# A nanobody against a DUF4417 domain-containing protein

The starting design was a nanobody whose three binding loops, the CDRs, rested on helices and loops of a DUF4417 domain-containing protein. All structures and binding effects described here were computed, not measured.

Target sequence: MKSKDYRSNPLFLRNEFETEGKFQFPRIRKQDVDLFKIRLISATDAKYNDSEENRKKGLHFFVDDYKFLAAYNNPEKFLEKVSQYMFACTPDFSAYADMNYWRQIESVGHSRWCGAFWQSQGVKVIPTIGWSTKASYDFCFDAVEKGSTVAIGMIGCKHAKEEFLAGYREMLRRIEPEAILCVGRPFEEMEGNIIAVDYPAFGKVGR

Starting nanobody: EVQLVESGGGLVQAGGSLRLSCVASGIDISKYATAWYRQPPGNERDWVATIGVYRIDYADSVKGRFTVSRDNAKNTLYLQMNSLEPEDTATYYCWDYERDIWGQGTLVTVSS

Computed backbone of the complex, before any changes:
Amino acid sequence: MKSKDYRSNPLFLRNEFETEGKFQFPRIRKQDVDLFKIRLISATDAKYNDSEENRKKGLHFFVDDYKFLAAYNNPEKFLEKVSQYMFACTPDFSAYADMNYWRQIESVGHSRWCGAFWQSQGVKVIPTIGWSTKASYDFCFDAVEKGSTVAIGMIGCKHAKEEFLAGYREMLRRIEPEAILCVGRPFEEMEGNIIAVDYPAFGKVGR
Amino acid sequence: EVQLVESGGGLVQAGGSLRLSCVASGIDISKYATAWYRQPPGNERDWVATIGVYRIDYADSVKGRFTVSRDNAKNTLYLQMNSLEPEDTATYYCWDYERDIWGQGTLVTVSS
Repeated sequence: MKSKDYRSNPLFLRNEFETEGKFQFPRIRKQDVDLFKIRLISATDAKYNDSEENRKKGLHFFVDDYKFLAAYNNPEKFLEKVSQYMFACTPDFSAYADMNYWRQIESVGHSRWCGAFWQSQGVKVIPTIGWSTKASYDFCFDAVEKGSTVAIGMIGCKHAKEEFLAGYREMLRRIEPEAILCVGRPFEEMEGNIIAVDYPAFGKVGR
Repeated sequence: EVQLVESGGGLVQAGGSLRLSCVASGIDISKYATAWYRQPPGNERDWVATIGVYRIDYADSVKGRFTVSRDNAKNTLYLQMNSLEPEDTATYYCWDYERDIWGQGTLVTVSS
């Protein structure tokens, strides 16, 4: 029984990390991450006590949300899995245009919280950035230190090309990323220091 | 009031060993990452080692010679330094992630 202790529990309050912006998203500090000849492993393929080969990879979350809900819901246990890898991109919790605005905000908050928590444990973190409609620009770029390396996904591009590029340019303007880890093939129009990881087996690996 | 107090520094000959301690009060150092940094005379503060719940990382210059650990019961961070070299001469600081605070430092001098 822990009723009063529950209400003061940091995992209930989620208030232990410094925040930025009006939505009080936990702030992701800029970190130097070595992207030289990087290899990635998905949250689907990641496992506890993973091989030495896989531990040399960066962890990404460009998979369906239900495969990594534990990153937020059971974060102390999930930390063991994340801590094995060279770095971790923050979870790509969904923020689709047909989700209510507050749900999209919640998804970003959860992703930022996971990132801050992992940073608090010495894990190298790359914030994953995503957007829906222009309305999401009010929050989806918040709480990432300017100049940070960021991650974006090109998998199943759900935006029309021009809608994607508008958000991408806004990301560049707001975050000014030092590098952009791009999971998938970028469009020709995308400027910036893009490090593309061509992952041709997205959705088909290990079938 | 939150405090980090380093101790264990001193003068040692090259090839020798020292163990540094950092006693924390007002915070629980076992909860988040804590780290050792060092500042050589006239230089910037350099990262040495970080310890979290599941991972420990070292700067390349100290790997295999230094070991970081924590004693949660004593709320104390340690740095075991072996095979010391003159370039290890520095003031050593502990750092805590939760409060983003530093200790006062402890001086280590390695003579040849």

Numbering runs sequentially along each chain, without an antibody scheme. In CDR1, Lys31 and Tyr32 engaged target Glu16, while Ala33 made a backbone-to-backbone hydrogen bond with target Ser120. In CDR2, Val53 met target Gln121, Tyr54 lay against a target helix, and Arg55 reached the target backbone. Tyr97 of CDR3 rested on target Arg29, Gln119 and Ser120.

Every change was made in the binder, and each candidate was compared with the baseline, the best design up to that point.

## p.Lys31Ile

Lys31 formed a salt bridge with target Glu16 and a backbone hydrogen bond to target Gln121. With p.Lys31Ile, predicted affinity fell below the baseline. The candidate could not be placed reliably on the target. Isoleucine cannot pair with a carboxylate, so losing the salt bridge probably contributed.

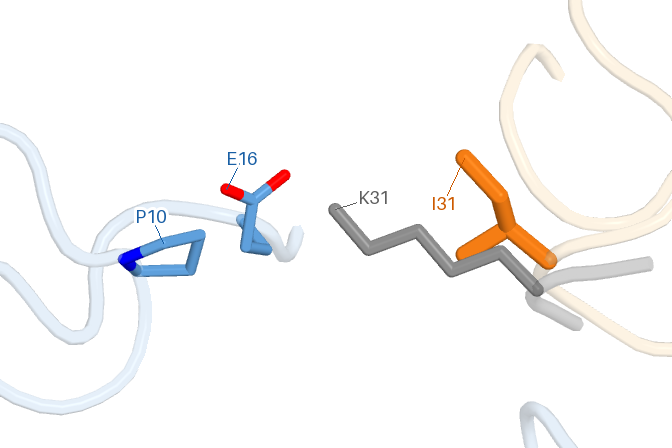
The p.Lys31Ile change near target Pro10 and Glu16, with the old side chain gray, the new one orange and target residues blue. In every panel, a dashed line is a polar contact in that particular model; the text goes by what most predictions agree on, which may be fewer bonds.

## p.Gly52Thr

Gly52 in CDR2 only grazed target Gln121. After p.Gly52Thr, the binder was predicted to bind far more loosely, and its position became uncertain. Glycine has no side chain and tolerates unusual backbone angles, so threonine may have crowded the interface or strained the loop.

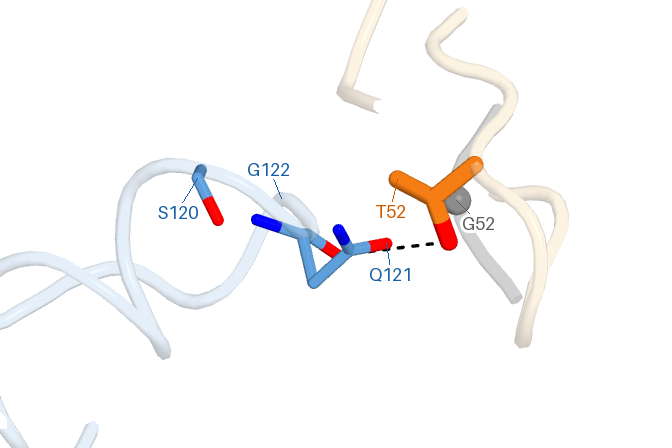
The p.Gly52Thr change beside target Ser120, Gln121 and Gly122.

## p.Val53Thr

Val53 leaned on target Gln121 and hydrogen-bonded to it through the backbone. The p.Val53Thr change was predicted to favor complex formation, and it entered the baseline. Thr53 kept the backbone bond and added a side-chain hydrogen bond to Gln121. Threonine is shaped like valine but carries a hydroxyl, which likely suited the glutamine amide without demanding more room.

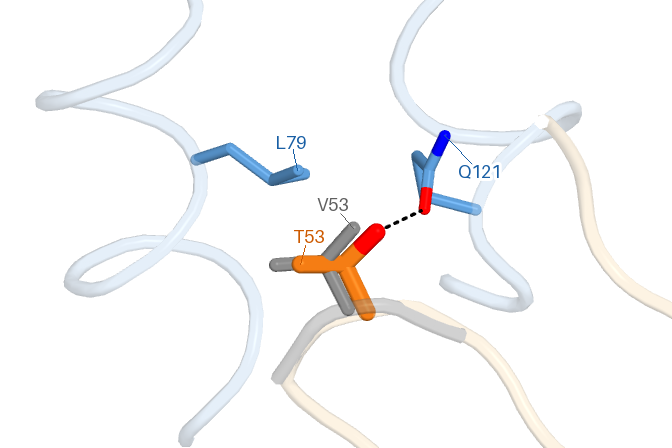
The p.Val53Thr change with target Leu79 and Gln121.

## p.Asp57Leu

Asp57 in CDR2 made marginal contact with target Gly122. The p.Asp57Leu candidate's predicted binding was judged much worse, and no dependable arrangement emerged. So faint a contact does not explain the loss, although aspartate may have supported the loop's shape.

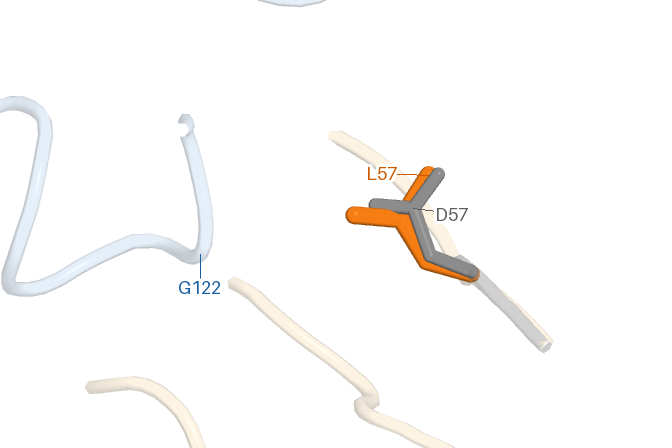
The p.Asp57Leu candidate laid onto the earlier design's pose, near target Gly122.

## p.Lys31His and p.Trp95Tyr

Lys31 held target Glu16 and Gln121, while Trp95 in CDR3 brushed target Arg29. With both replaced, predicted affinity decreased. Neither new residue stayed in touch with the target, and the binder shifted: Tyr32 traded target Phe17 for Gln119, and Tyr54 left target Leu79 and Glu80 for Glu76 and Phe117. Histidine, shorter and mostly neutral, was probably a poor partner for Glu16, but p.Trp95Tyr may share the responsibility.

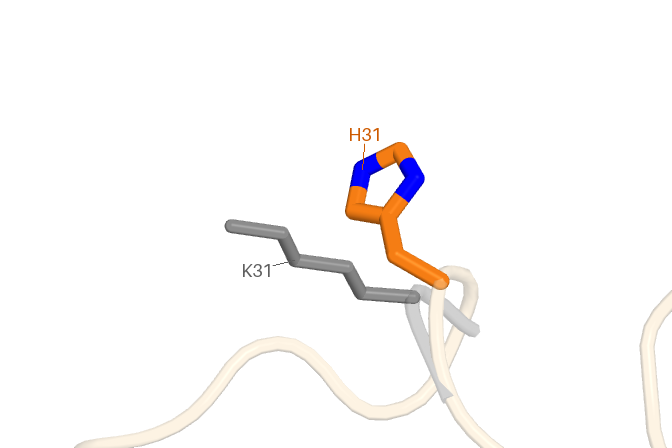
The p.Lys31His change, with the old binder laid onto the new pose and no target residue close enough to draw.

## p.Thr34Ile and p.Glu98Met

Neither Thr34 in CDR1 nor Glu98 in CDR3 touched the target consistently. After p.Thr34Ile and p.Glu98Met, the binder was expected to bind tighter, and both joined Thr53 in the baseline. Ile34 stayed out of contact, whereas Met98 settled against target Phe17. A flexible, nonpolar methionine suits an aromatic ring and plausibly helped, though neither change was tested alone.

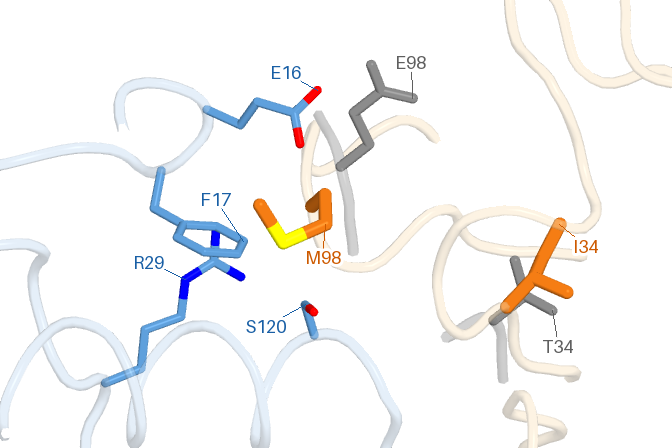
The p.Glu98Met and p.Thr34Ile changes, with target Glu16, Phe17, Arg29 and Ser120.

## p.Tyr54Leu and p.Asp57Ala

Tyr54 covered target Leu79 and Glu80, and Asp57 skimmed target Gly122. Together, p.Tyr54Leu and p.Asp57Ala were predicted to disfavor complex formation strongly, leaving no trustworthy placement. Leucine may have covered the helix less well than a broad ring, but replacing Asp57 had already been costly by itself.

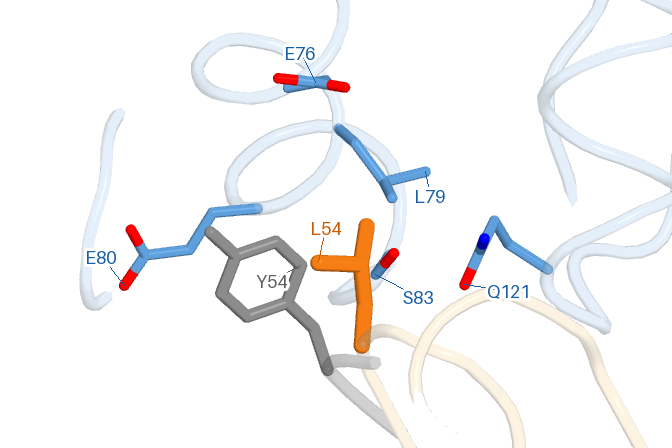
The p.Tyr54Leu change laid onto the earlier design's pose, with target Glu76, Leu79, Glu80, Ser83 and Gln121.

## p.Tyr32Arg and p.Tyr54Arg

Tyr32 hydrogen-bonded to target Glu16 and lay against Phe17 and Ser120, while Tyr54 rested on target Leu79 and Glu80. With arginine at both positions, computed binding was judged worse.

Arg54 kept the helix contacts, reached target Ser83 and formed salt bridges with Glu76 and Glu80, and binder Trp95 and Asp100 gained contact with target Arg29. However, Arg32 only grazed target Ser120 and Gln121. Lys31 lost its salt bridge, Thr53 altered its backbone bonding, and Arg55 left target Val123. The new charge pairs apparently did not compensate for these disruptions.

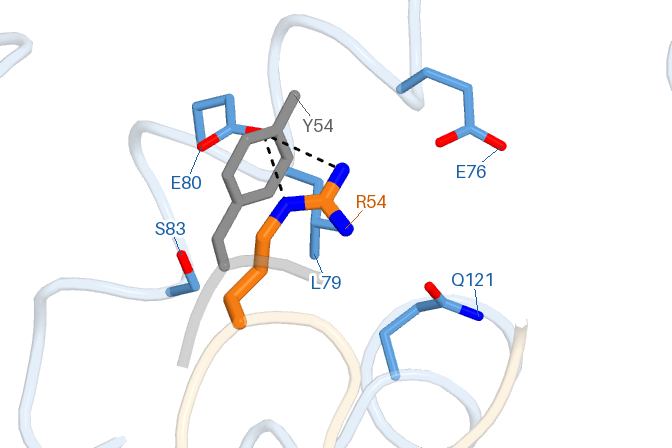
The p.Tyr54Arg change with target Glu76, Leu79, Glu80, Ser83 and Gln121.

## p.Lys31Arg and p.Met98Pro

Lys31 bridged to target Glu16 and bonded to Gln121, and Met98 touched target Phe17. With p.Lys31Arg and p.Met98Pro, predicted affinity dropped sharply. Arg31 preserved lysine's interactions and also reached target Pro10. Pro98 gave up Phe17 for a backbone hydrogen bond to target Arg29, and Arg55 lost target Val123. Since the salt bridge survived, proline's rigidity and the lost Phe17 contact are plausible causes, though arginine cannot be excluded.

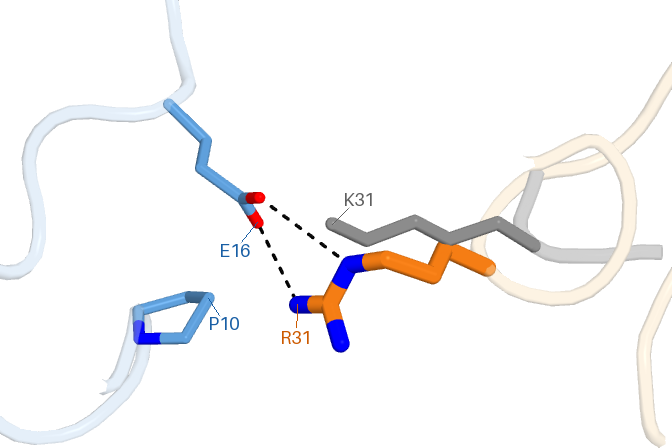
The p.Lys31Arg change near target Pro10 and Glu16.

## p.Arg55His

Arg55 hydrogen-bonded to the backbone of target Ser83 and Tyr85 and lay along Ser83 and Val123. After p.Arg55His, the binder was predicted to bind much more weakly. His55 instead touched target Gly122 and bonded to its backbone, while Tyr32 lost target Phe17. Histidine probably lacked the reach that let arginine donate hydrogen bonds to the more distant carbonyls.

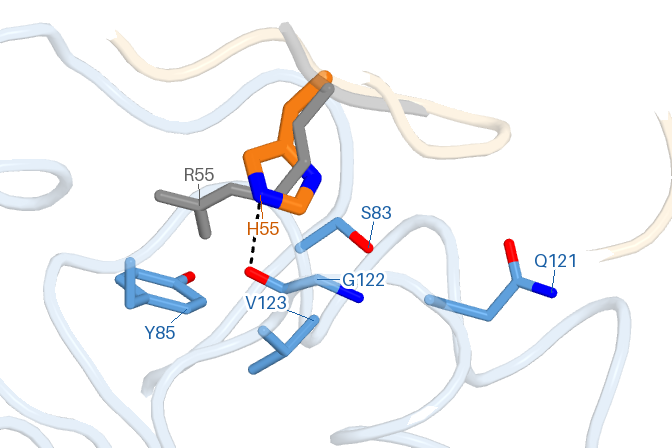
The p.Arg55His change with target Ser83, Tyr85, Gln121, Gly122 and Val123.

## p.Ala33Glu

Ala33 paired its backbone with that of target Ser120 and nestled against Gln121. The p.Ala33Glu change was expected to hinder complex formation severely, and no convincing binding position was found. Where two backbones approach this closely, a longer, charged side chain likely has neither room nor enough access to water.

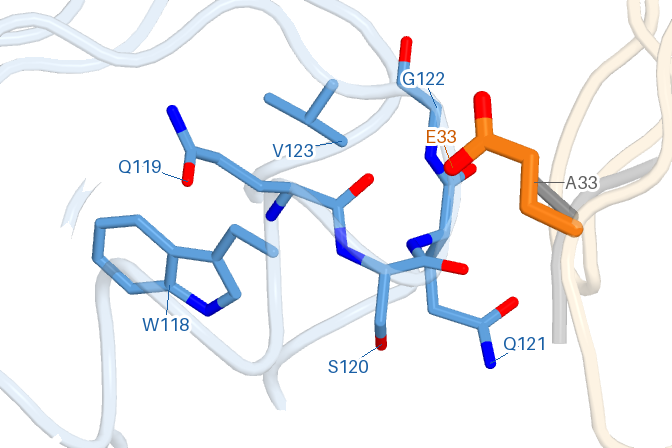
The p.Ala33Glu candidate laid onto the earlier design's pose, with target Trp118 through Val123.

## p.Lys31Leu and p.Thr53Val

Lys31 paired with target Glu16, and both it and Thr53 hydrogen-bonded to target Gln121. Predicted binding of the p.Lys31Leu and p.Thr53Val candidate was judged far worse, and its placement was unreliable. Each change removed a polar group, and earlier single changes suggest that both losses mattered.

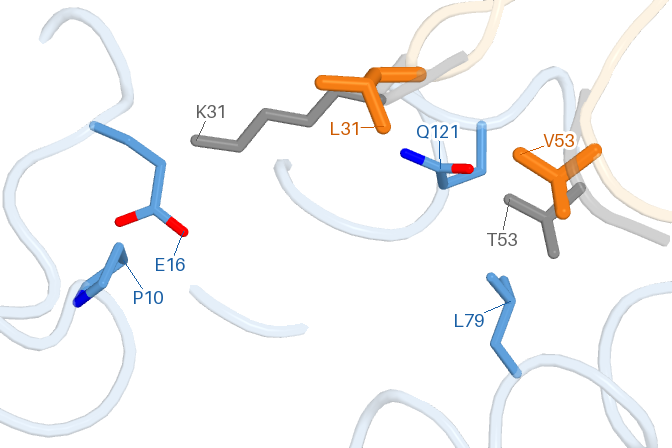
The p.Lys31Leu and p.Thr53Val changes with target Pro10, Glu16, Leu79 and Gln121.

## p.Tyr54Arg and p.Arg55Val

Tyr54 lay on target Leu79 and Glu80, and Arg55 bonded to the backbone of target Ser83 and Tyr85. With p.Tyr54Arg and p.Arg55Val, modelled affinity fell far below the baseline.

Arg54 kept the helix contacts and formed a salt bridge with target Glu80, and Asp57 gained one with target Lys124. Val55 touched target Ser83 and Gly122 without hydrogen bonding. The Lys31 salt bridge, Tyr32's contact with target Phe17 and Thr53's backbone bond all disappeared. Given the histidine result, losing Arg55 probably mattered, although Arg54 may have contributed.

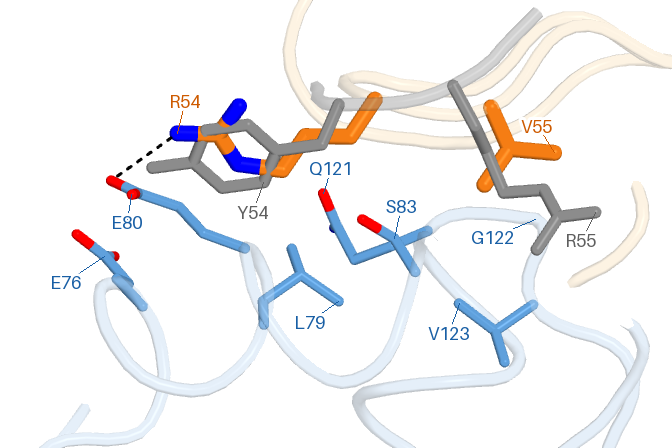
The p.Arg55Val and p.Tyr54Arg changes with target Glu76, Leu79, Glu80, Ser83 and Gln121 through Val123.

## p.Thr53His

Thr53 bonded to target Gln121 through both backbone and side chain. After p.Thr53His, the binder was expected to bind more loosely. His53 retained only the backbone bond. Polarity alone therefore seemed insufficient, perhaps because the larger ring could not place a bonding atom where the hydroxyl had been.

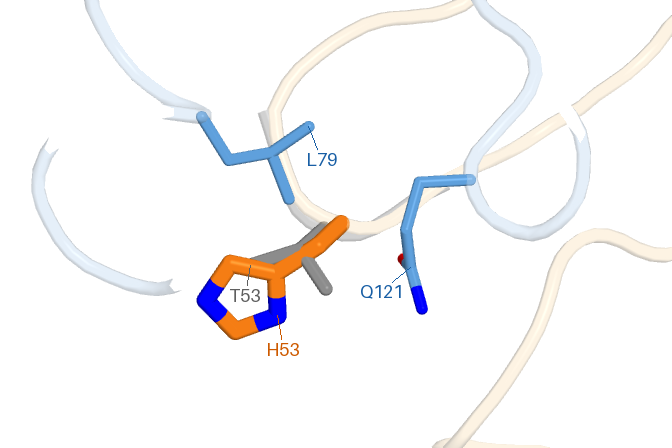
The p.Thr53His change with target Leu79 and Gln121.

## p.Ser30Gly and p.Arg99Lys

Ser30 in CDR1 and Arg99 in CDR3 had no lasting contact with the target. Together, p.Ser30Gly and p.Arg99Lys were predicted to favor complex formation, and both passed into the baseline. Neither new residue engaged the target, so contacts do not explain the gain. An effect on loop shape is possible, but cannot be assigned to either change.

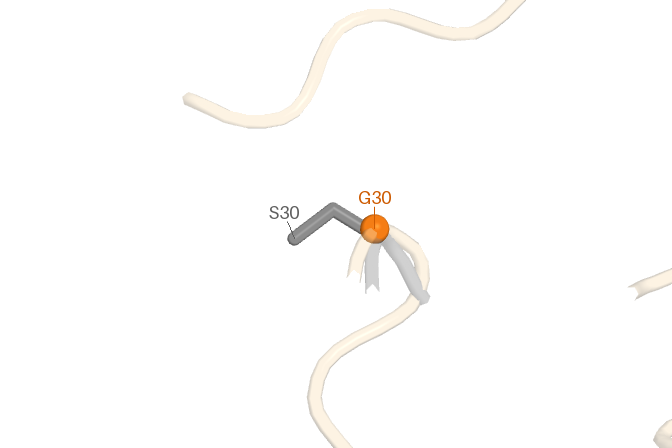
The p.Ser30Gly change, with no target residue close enough to draw.

## p.Lys31Leu and p.Asp57Asn

Lys31 still held target Glu16 and Gln121, and Asp57 lay lightly against target Gly122. Computed binding of the p.Lys31Leu and p.Asp57Asn candidate was judged much worse, with no credible position on the target. Both changes removed a charge. Leucine could not form the salt bridge, so this result does not reveal whether asparagine alone would be tolerated.

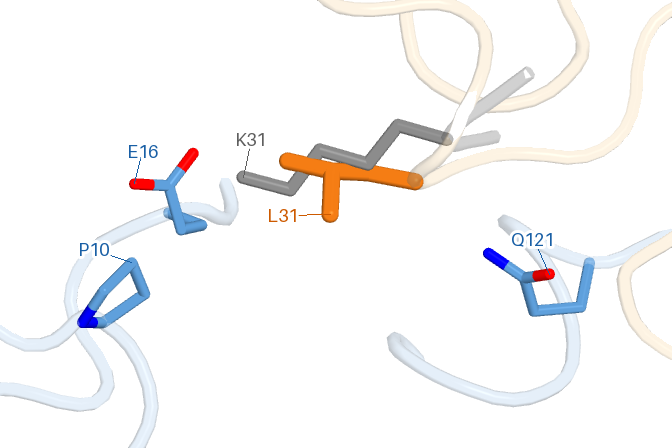
The p.Lys31Leu change with target Pro10, Glu16 and Gln121.

## The final design

The best design combined p.Ser30Gly, p.Thr34Ile, p.Val53Thr, p.Glu98Met and p.Arg99Lys. It was predicted to bind far better than the start, with a confidently modelled interface.

Final nanobody: EVQLVESGGGLVQAGGSLRLSCVASGIDIGKYAIAWYRQPPGNERDWVATIGTYRIDYADSVKGRFTVSRDNAKNTLYLQMNSLEPEDTATYYCWDYMKDIWGQGTLVTVSS

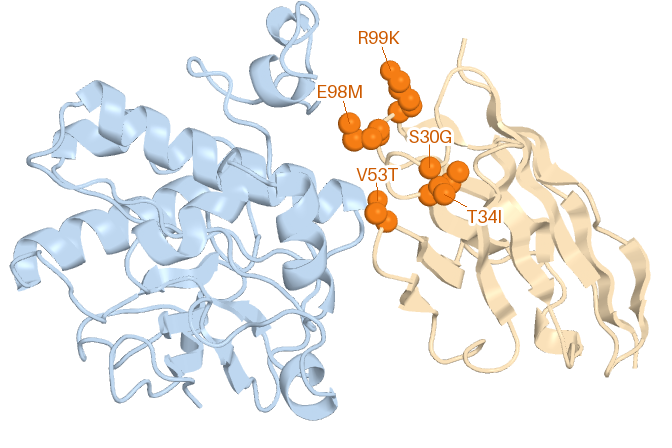
The whole final complex, with the target pale blue, the binder pale orange and side chains that differ from the start as orange spheres.

## What this target wants from a binder

Around target Ser120 and Gln121, the predictions favor small binder residues: alanine at 33, glycine at 52 and threonine at 53, with its well-placed hydroxyl. At target Glu16 and Phe17, they favor a long, positive side chain at 31, with lysine the best supported, alongside Tyr32 and probably the nonpolar Met98.

Elsewhere, they favor Arg55 reaching the backbone of target Ser83 and Tyr85, and Tyr54 covering target Leu79 and Glu80, though Tyr54 was never changed alone. Tyr97 also carried part of the interface but went untested.

The predictions argue against adding bulk near target Gln121, removing the charge at 31, shortening Arg55, or trading established contacts for new salt bridges. They also favor keeping Asp57: despite its faint contact, every candidate that replaced it was predicted to bind far worse.